# Designing a minibinder against a Kineosporia SMI1/KNR4 family protein

Target, an SMI1/KNR4 family protein from Kineosporia: MDTMSPSSTTAWREHLGHLRVSPPATEPELREAEDRLGTKLPEELRGLLAFSNGLKGEGLCSTTELRWTRDPAHDLFDAWSSFEEVIELIGKCLVVLDDGDGLFCLIDSTRTAENGEWLAYAWAAGDGEDPRPFPGLSALMKELTAPHHPAGSGRPSS

Starting binder: SRELREAEREFLKEKGKLHEQFVKAFARVRKVRKELEDKIENGEDARAVAREFEEARREAHPVYRALIRLLKSYREEVAEILRQ

In silico complex, binder last:
Amino acid sequence: MDTMSPSSTTAWREHLGHLRVSPPATEPELREAEDRLGTKLPEELRGLLAFSNGLKGEGLCSTTELRWTRDPAHDLFDAWSSFEEVIELIGKCLVVLDDGDGLFCLIDSTRTAENGEWLAYAWAAGDGEDPRPFPGLSALMKELTAPHHPAGSGRPSS
Amino acid sequence: SRELREAEREFLKEKGKLHEQFVKAFARVRKVRKELEDKIENGEDARAVAREFEEARREAHPVYRALIRLLKSYREEVAEILRQ
Repeated sequence: MDTMSPSSTTAWREHLGHLRVSPPATEPELREAEDRLGTKLPEELRGLLAFSNGLKGEGLCSTTELRWTRDPAHDLFDAWSSFEEVIELIGKCLVVLDDGDGLFCLIDSTRTAENGEWLAYAWAAGDGEDPRPFPGLSALMKELTAPHHPAGSGRPSS
Repeated sequence: SRELREAEREFLKEKGKLHEQFVKAFARVRKVRKELEDKIENGEDARAVAREFEEARREAHPVYRALIRLLKSYREEVAEILRQ
């Protein structure tokens, strides 16, 4: 069995359809993000954006909000620059979720699986936690957005 | 512009002070976490260090929030200046 998670719009609808979704990202919007970021986005992220271009209330980034941790507009890399172990984990990651209160979801462009998906991190940085790894964005988002919970607004339970 | 340069100067000054607090707070969190992990790995009683860890996290979070608010406030100020 291929270990790839479902990345189609249908698969994401099953997991996230209870949330307040945004209009799907168009193919031009996806390409514009890839051009700006200098990388092809992994298929799970493209599928998520094609299902909903960002998730309001959850802090999930739209195609125009995606940024590298090193992007000066973000300041995330600079803030953590004194912490080598943290920088080593986050330094080449794309920020996919930022809840505005110290919770991030990151995907690492330099640590890819055989299926091309990027290693993902859930990171409650504001609570003093280290990035916690997941095999991919789909696994991470399923944990963060369980159907019973209000719009995935809380930190992962510790 | 003059306004942008002045806003940036003040931002960097305040960011420098707050970032010093941030580094201290999170260095403590990480140090206590390593102590906690060591006690658990060695099968030692970790209850006191676990309490220290929770206290360190509790003290660090407001500093992180303050940094987030400073960054947001600066971006809003810059955006306002550019709209003029």

All structures and binding changes described here were predicted by computer, not observed in experiments.

1. F22→W + R33→N was predicted to be very harmful relative to the starting binder, which remained the template for further mutations. Binder F22 had rested against target A79, W80 and F83; tryptophan kept W80 and hydrogen-bonded to the A79 backbone but lost F83. Binder R33 had made a salt bridge to target D130 and a hydrogen bond to the G128 backbone, whereas the short, neutral asparagine held no lasting contact. Either loss could have contributed.

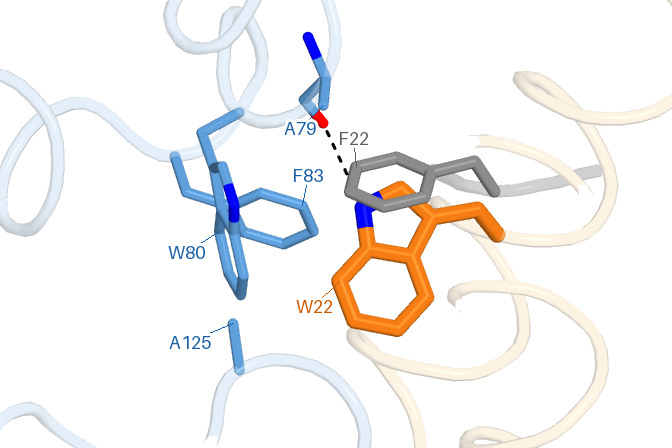
F22→W near target A79, W80, F83 and A125, with the old side chain gray, the new one orange and target residues blue. Here and below, any dashes link polar atoms that lie close in one sampled model; the description keeps to bonds found in a majority of the models.

2. Y64→E + L71→H underperformed the template in silico. The ring of binder Y64 had lain against target W80, G102, F104, A125 and G126. In the variant's different pose, glutamate sat near target D130, and H71 touched target A79 where leucine had touched D75. Trading broad aromatic packing for an acid beside another acid was probably costly.

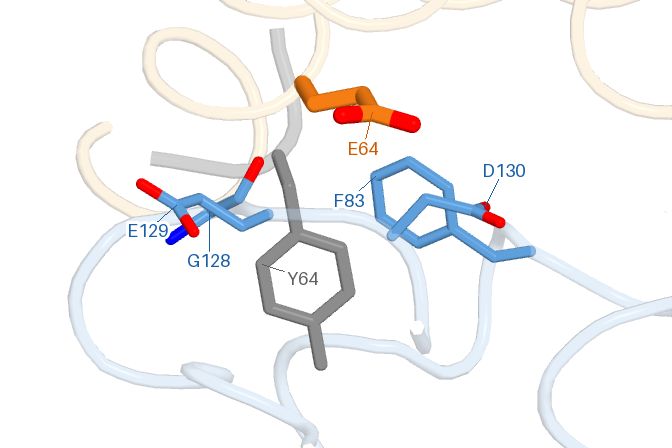
Y64→E near target F83, G128, E129 and D130, with the old binder overlaid on the new pose.

3. With K15→I + F26→R, the binder was less likely to bind, by the model. Isoleucine gave up the salt bridges from binder K15 to target D75 and D78. The binder adopted another pose, in which R26 paired with target E85 and D130 but lacked the phenylalanine's contacts with W80, F83 and G128. The new ion pairs apparently did not make up for these losses.

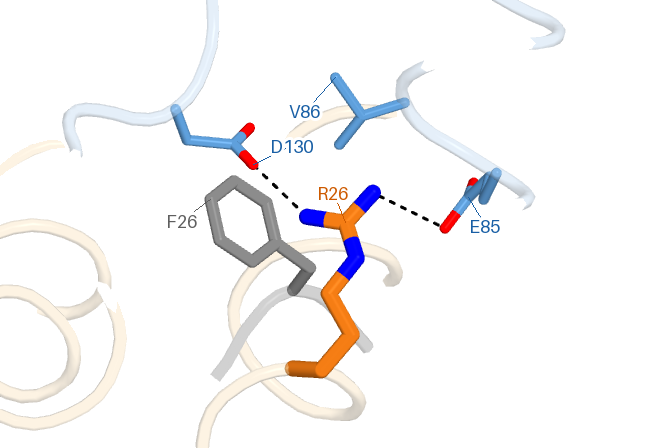
F26→R near target E85, V86 and D130, with the old binder overlaid on the new pose.

4. V29→N + L71→I ranked lower than the template. Like the valine, binder N29 touched target G128, and it added a hydrogen bond to the D127 backbone; I71 kept leucine's contact with target D75. However, binder R33 and R57 lost their hydrogen bonds to the backbone of this same G128 and D127 loop, so the new bond may have come at their expense.

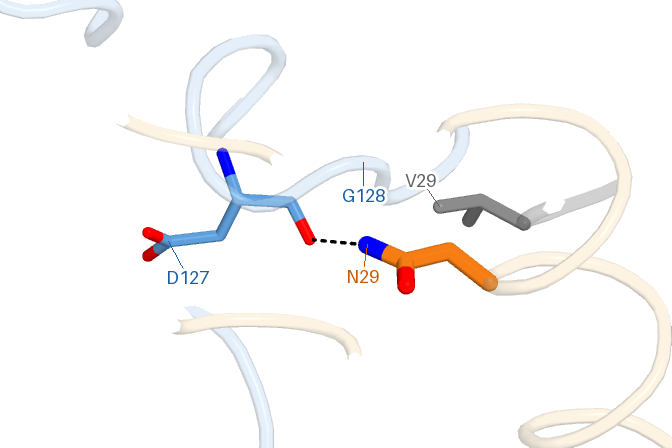
V29→N beside target D127 and G128.

5. A27→I + H61→N gave a predicted loss. Isoleucine settled against target F83, which alanine had only grazed. Asparagine preserved the hydrogen bond from binder H61 to the target G126 backbone but not the ring's packing there, suggesting that the bond alone was insufficient. Binder R57 also switched its salt bridge from target E129 to D127.

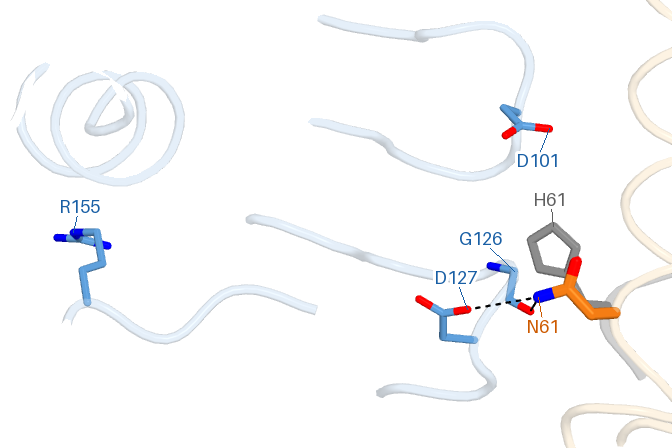
H61→N among target D101, G126, D127 and R155.

6. F11→K + R33→K was predicted to be harmful. Binder F11 had only brushed target D75, and lysine found no lasting partner there. K33 retained the salt bridge to target D130 but lost arginine's packing and its hydrogen bond to the G128 backbone, while binder E37 came close to the like-charged D130. Arginine's broad guanidinium group may have offered more than charge.

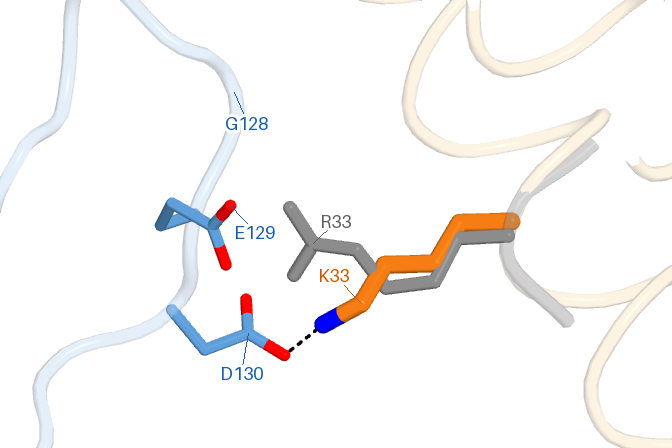
R33→K beside target G128, E129 and D130.

7. H19→Q + L71→F underperformed in silico. Glutamine still touched target A79, but its hydrogen bond went to the backbone of D78 instead of A79. Binder F71 lay against target D75, as leucine had. Farther away, binder F26 and V29 left target G128 and R33 lost its salt bridge to D130, which may have mattered more than the modest local changes.

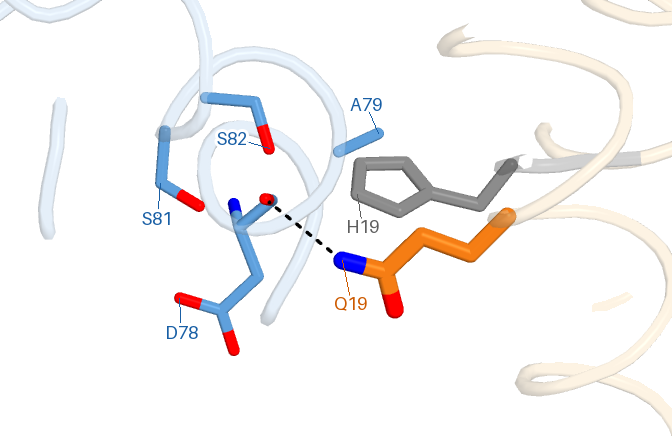
H19→Q near target D78, A79, S81 and S82.

8. R57→L + L71→D ranked far lower, and the model could not place the binder reliably. In the template, binder R57 had hydrogen-bonded to the target D127 backbone and formed a salt bridge with E129, neither of which a leucine side chain can do. Aspartate at binder position 71 would have faced target D75. Both mutations plausibly worsened the charge match with this acidic surface.

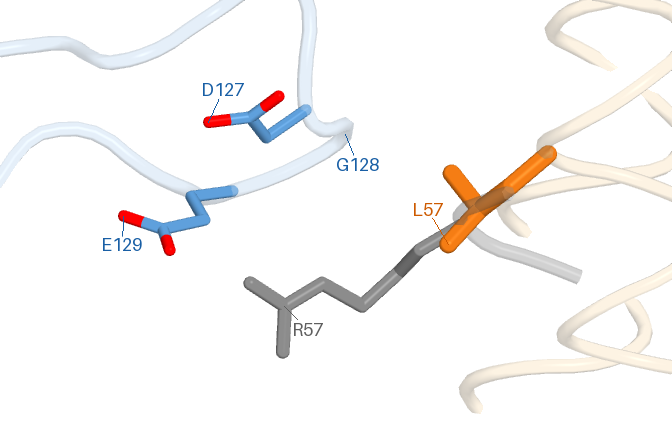
R57→L with target D127, G128 and E129.

9. H19→R + R33→H left the binder less likely to bind, by the model. R19 exchanged histidine's contacts with target A79 for a salt bridge and backbone hydrogen bond to D78 and a hydrogen bond to S81. H33, shorter than arginine and mostly neutral, lost target D130 and scarcely reached G128 and E129. Binder Y64 also left target W80. These losses seemed to outweigh the new polar contacts.

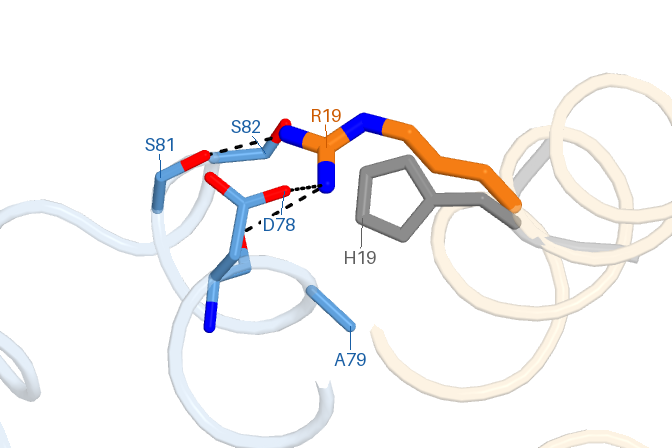
H19→R near target D78, A79, S81 and S82.

10. K15→A + Y64→F produced a large predicted loss, with no dependable pose. Alanine could not supply binder K15's salt bridges to target D75 and D78. Phenylalanine kept the ring that had lain against target W80 and F104, removing only the hydroxyl. That hydroxyl may have mattered, but its effect could not be separated from the loss of the lysine.

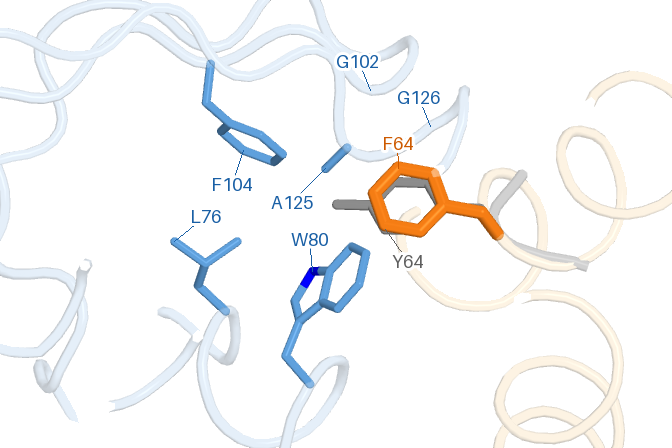
Y64→F with target L76, W80, G102, F104, A125 and G126.

11. F26→W + L67→F was predicted to be very harmful and yielded no trustworthy complex. Binder F26 had fitted against target W80, F83 and G128, while L67 had made only glancing contact with target A79. Both replacements were bulkier, so crowding was a possible cause, although there was no reliable structure to confirm it.

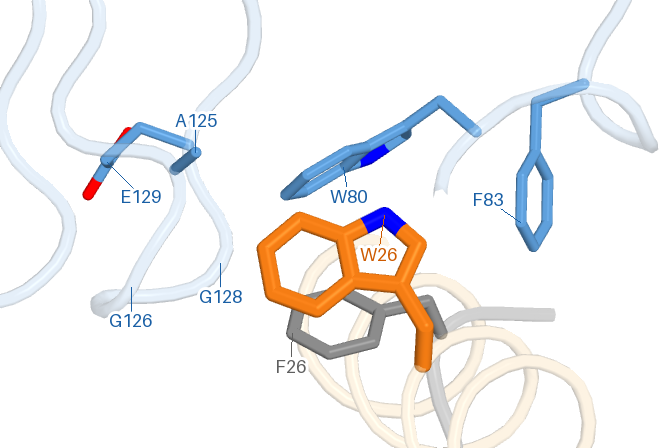
F26→W with target W80, F83, A125, G126, G128 and E129.

12. E54→G + L71→I ranked far higher and became the new template. Neither glutamate nor glycine at binder position 54 held a lasting target contact, and I71 touched target D75 as leucine had. Elsewhere, binder Y64 gained a hydrogen bond to target W80 and I68 reached G100, while F22 lost F83 and F26 lost G128. These contacts did not readily explain so large a gain. L71→I had also appeared in lower-ranked variant 4, so removing a negative charge near an acidic target may have helped, but E54→G was never tested alone.

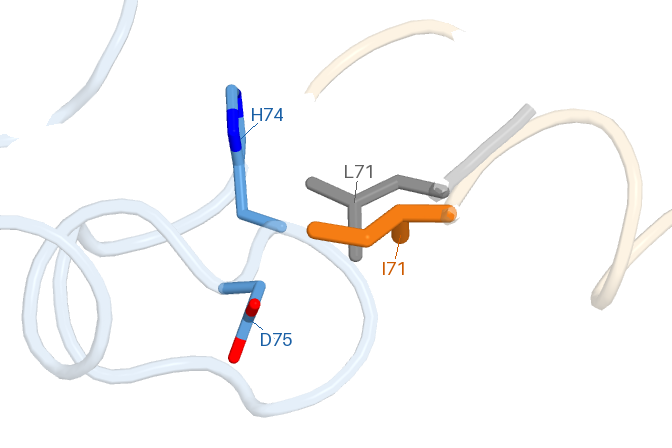
L71→I beside target H74 and D75.

13. H19→Y + Y64→L greatly underperformed the new template in silico. Y19 leaned on target D78 and A79 without histidine's backbone hydrogen bond. L64 touched target L76, W80 and A125 but lost G102, F104 and the hydrogen bond to W80. Binder K15 also lost its salt bridge to target D75. As in variants 2 and 10, the result was consistent with a preference for tyrosine at position 64.

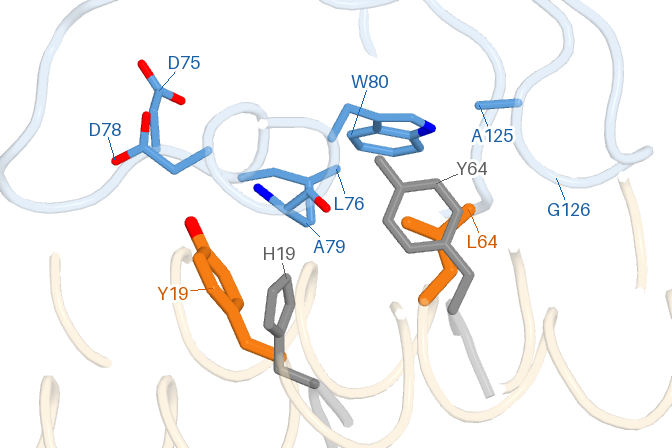
Y64→L and H19→Y near target D75, L76, D78, A79, W80, A125 and G126.

14. H19→D + F26→R gave a predicted gain, and both mutations joined the template. The pose shifted, and D19 gave up target A79 to merely skim S81 and S82. R26 kept the phenylalanine's contacts with target W80 and F83 while adding salt bridges to E85 and D130; binder F22 regained F83 and reached G128. Arginine's long chain and charged tip seemed to suit aromatic residues bordered by acids. In variant 3, R26 had lacked that packing and K15 had been missing, so any benefit probably depended on context.

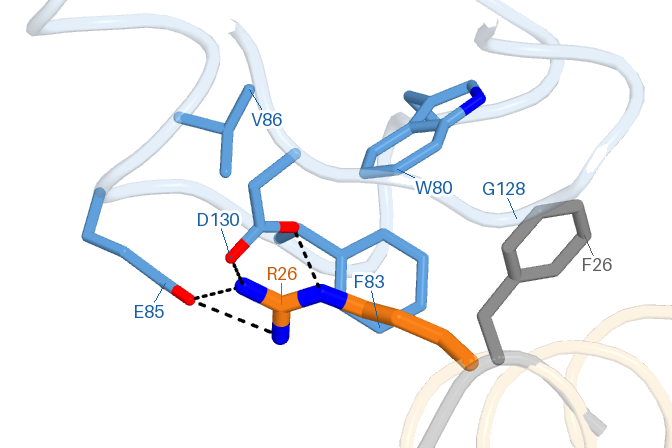
F26→R near target W80, F83, E85, V86, G128 and D130, with the old binder overlaid on the new pose.

15. R26→W + I71→H ranked far below the updated template, and its pose was uncertain. Tryptophan could not reproduce binder R26's salt bridges to target E85 and D130. Histidine replaced an isoleucine that by now nestled against target D75, D78 and A79. W26 and H71 had each appeared in an earlier predicted loss, so either could have been responsible.

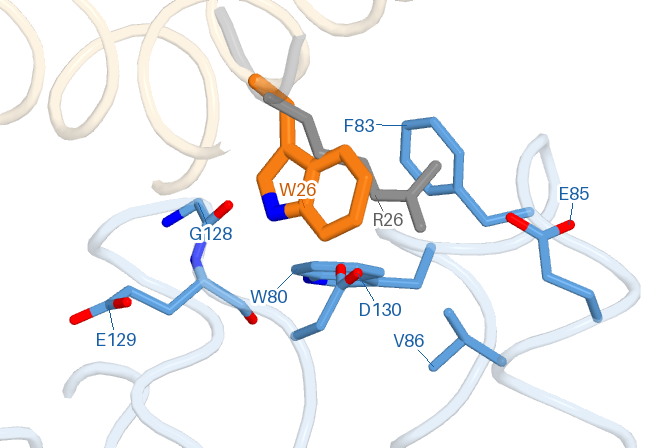
R26→W with target W80, F83, E85, V86, G128, E129 and D130, the variant overlaid on the earlier design's pose.

16. V29→L + H61→T was predicted to be harmful. Leucine kept valine's contacts with target G128 and E129. Binder H61 had packed against target D101 and G126 and hydrogen-bonded to both, as well as to D127. Threonine retained bonds to the G126 backbone and D127 but lost D101 and the packing. As with asparagine in variant 5, a smaller polar side chain appeared to be an incomplete substitute.

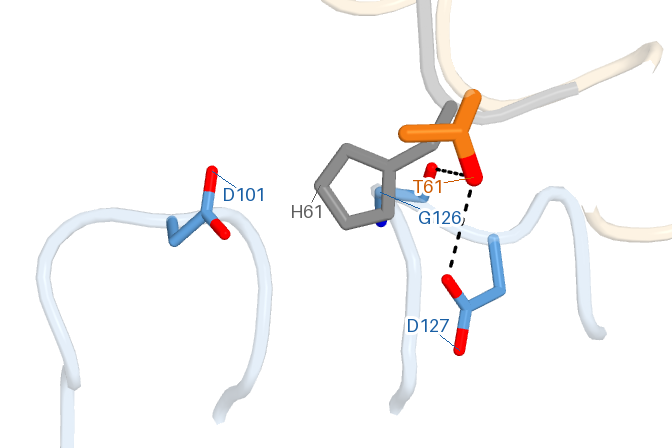
H61→T among target D101, G126 and D127.

17. F53→L + R57→K was predicted to be harmless but brought no clear gain, so the template was kept. L53 had little of the phenylalanine's contact with target E129. K57 still lay against target D127 and E129 and kept the E129 salt bridge. It lost arginine's bridge to D127 but also its closeness to the positive target R155, changes that may have offset each other.

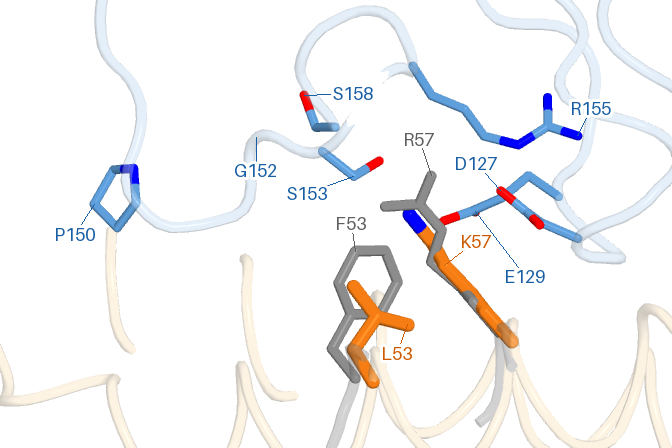
R57→K and F53→L near target D127, E129, P150, G152, S153, R155 and S158.

The best design was variant 14, carrying H19→D + F26→R + E54→G + L71→I. It ranked far higher than the starting binder in silico, with a confidently predicted interface.

Final binder: SRELREAEREFLKEKGKLDEQFVKARARVRKVRKELEDKIENGEDARAVAREFGEARREAHPVYRALIRLIKSYREEVAEILRQ

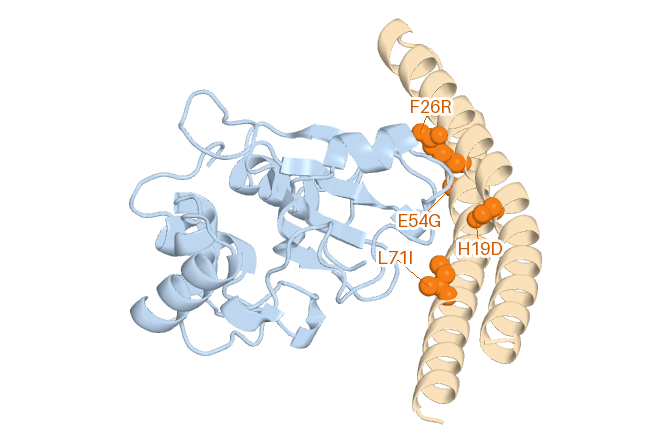
The whole final complex, with the target pale blue, the binder pale orange and side chains that differ from the start as orange spheres.

The predictions favored a binder that covered the target's aromatic W80 and F83 and met the surrounding acids with positive side chains. Binder F22, V23 and Y64 supplied nonpolar packing, while R26 joined that packing to salt bridges with target E85 and D130. Around the target loop from G126 to D130, the favored binder residues were valine at 29, arginine at 30 and 33, histidine at 61, and arginine or lysine at 57. Binder R65 paired with target D101. Near target D75 to S81, the model preferred binder K15 and an aliphatic residue at 71, with R75 bridging to target D78.

The predictions disfavored tryptophan at binder positions 22 and 26, acids at 64 and 71, smaller residues at 61, removal of the positive charge at 15 or 57, and every replacement tried for R33 or Y64. Binder G54 and D19 accompanied gains despite little or no direct contact. Because mutations always came in pairs, these preferences remained inferences, best applied with the whole predicted pose in view.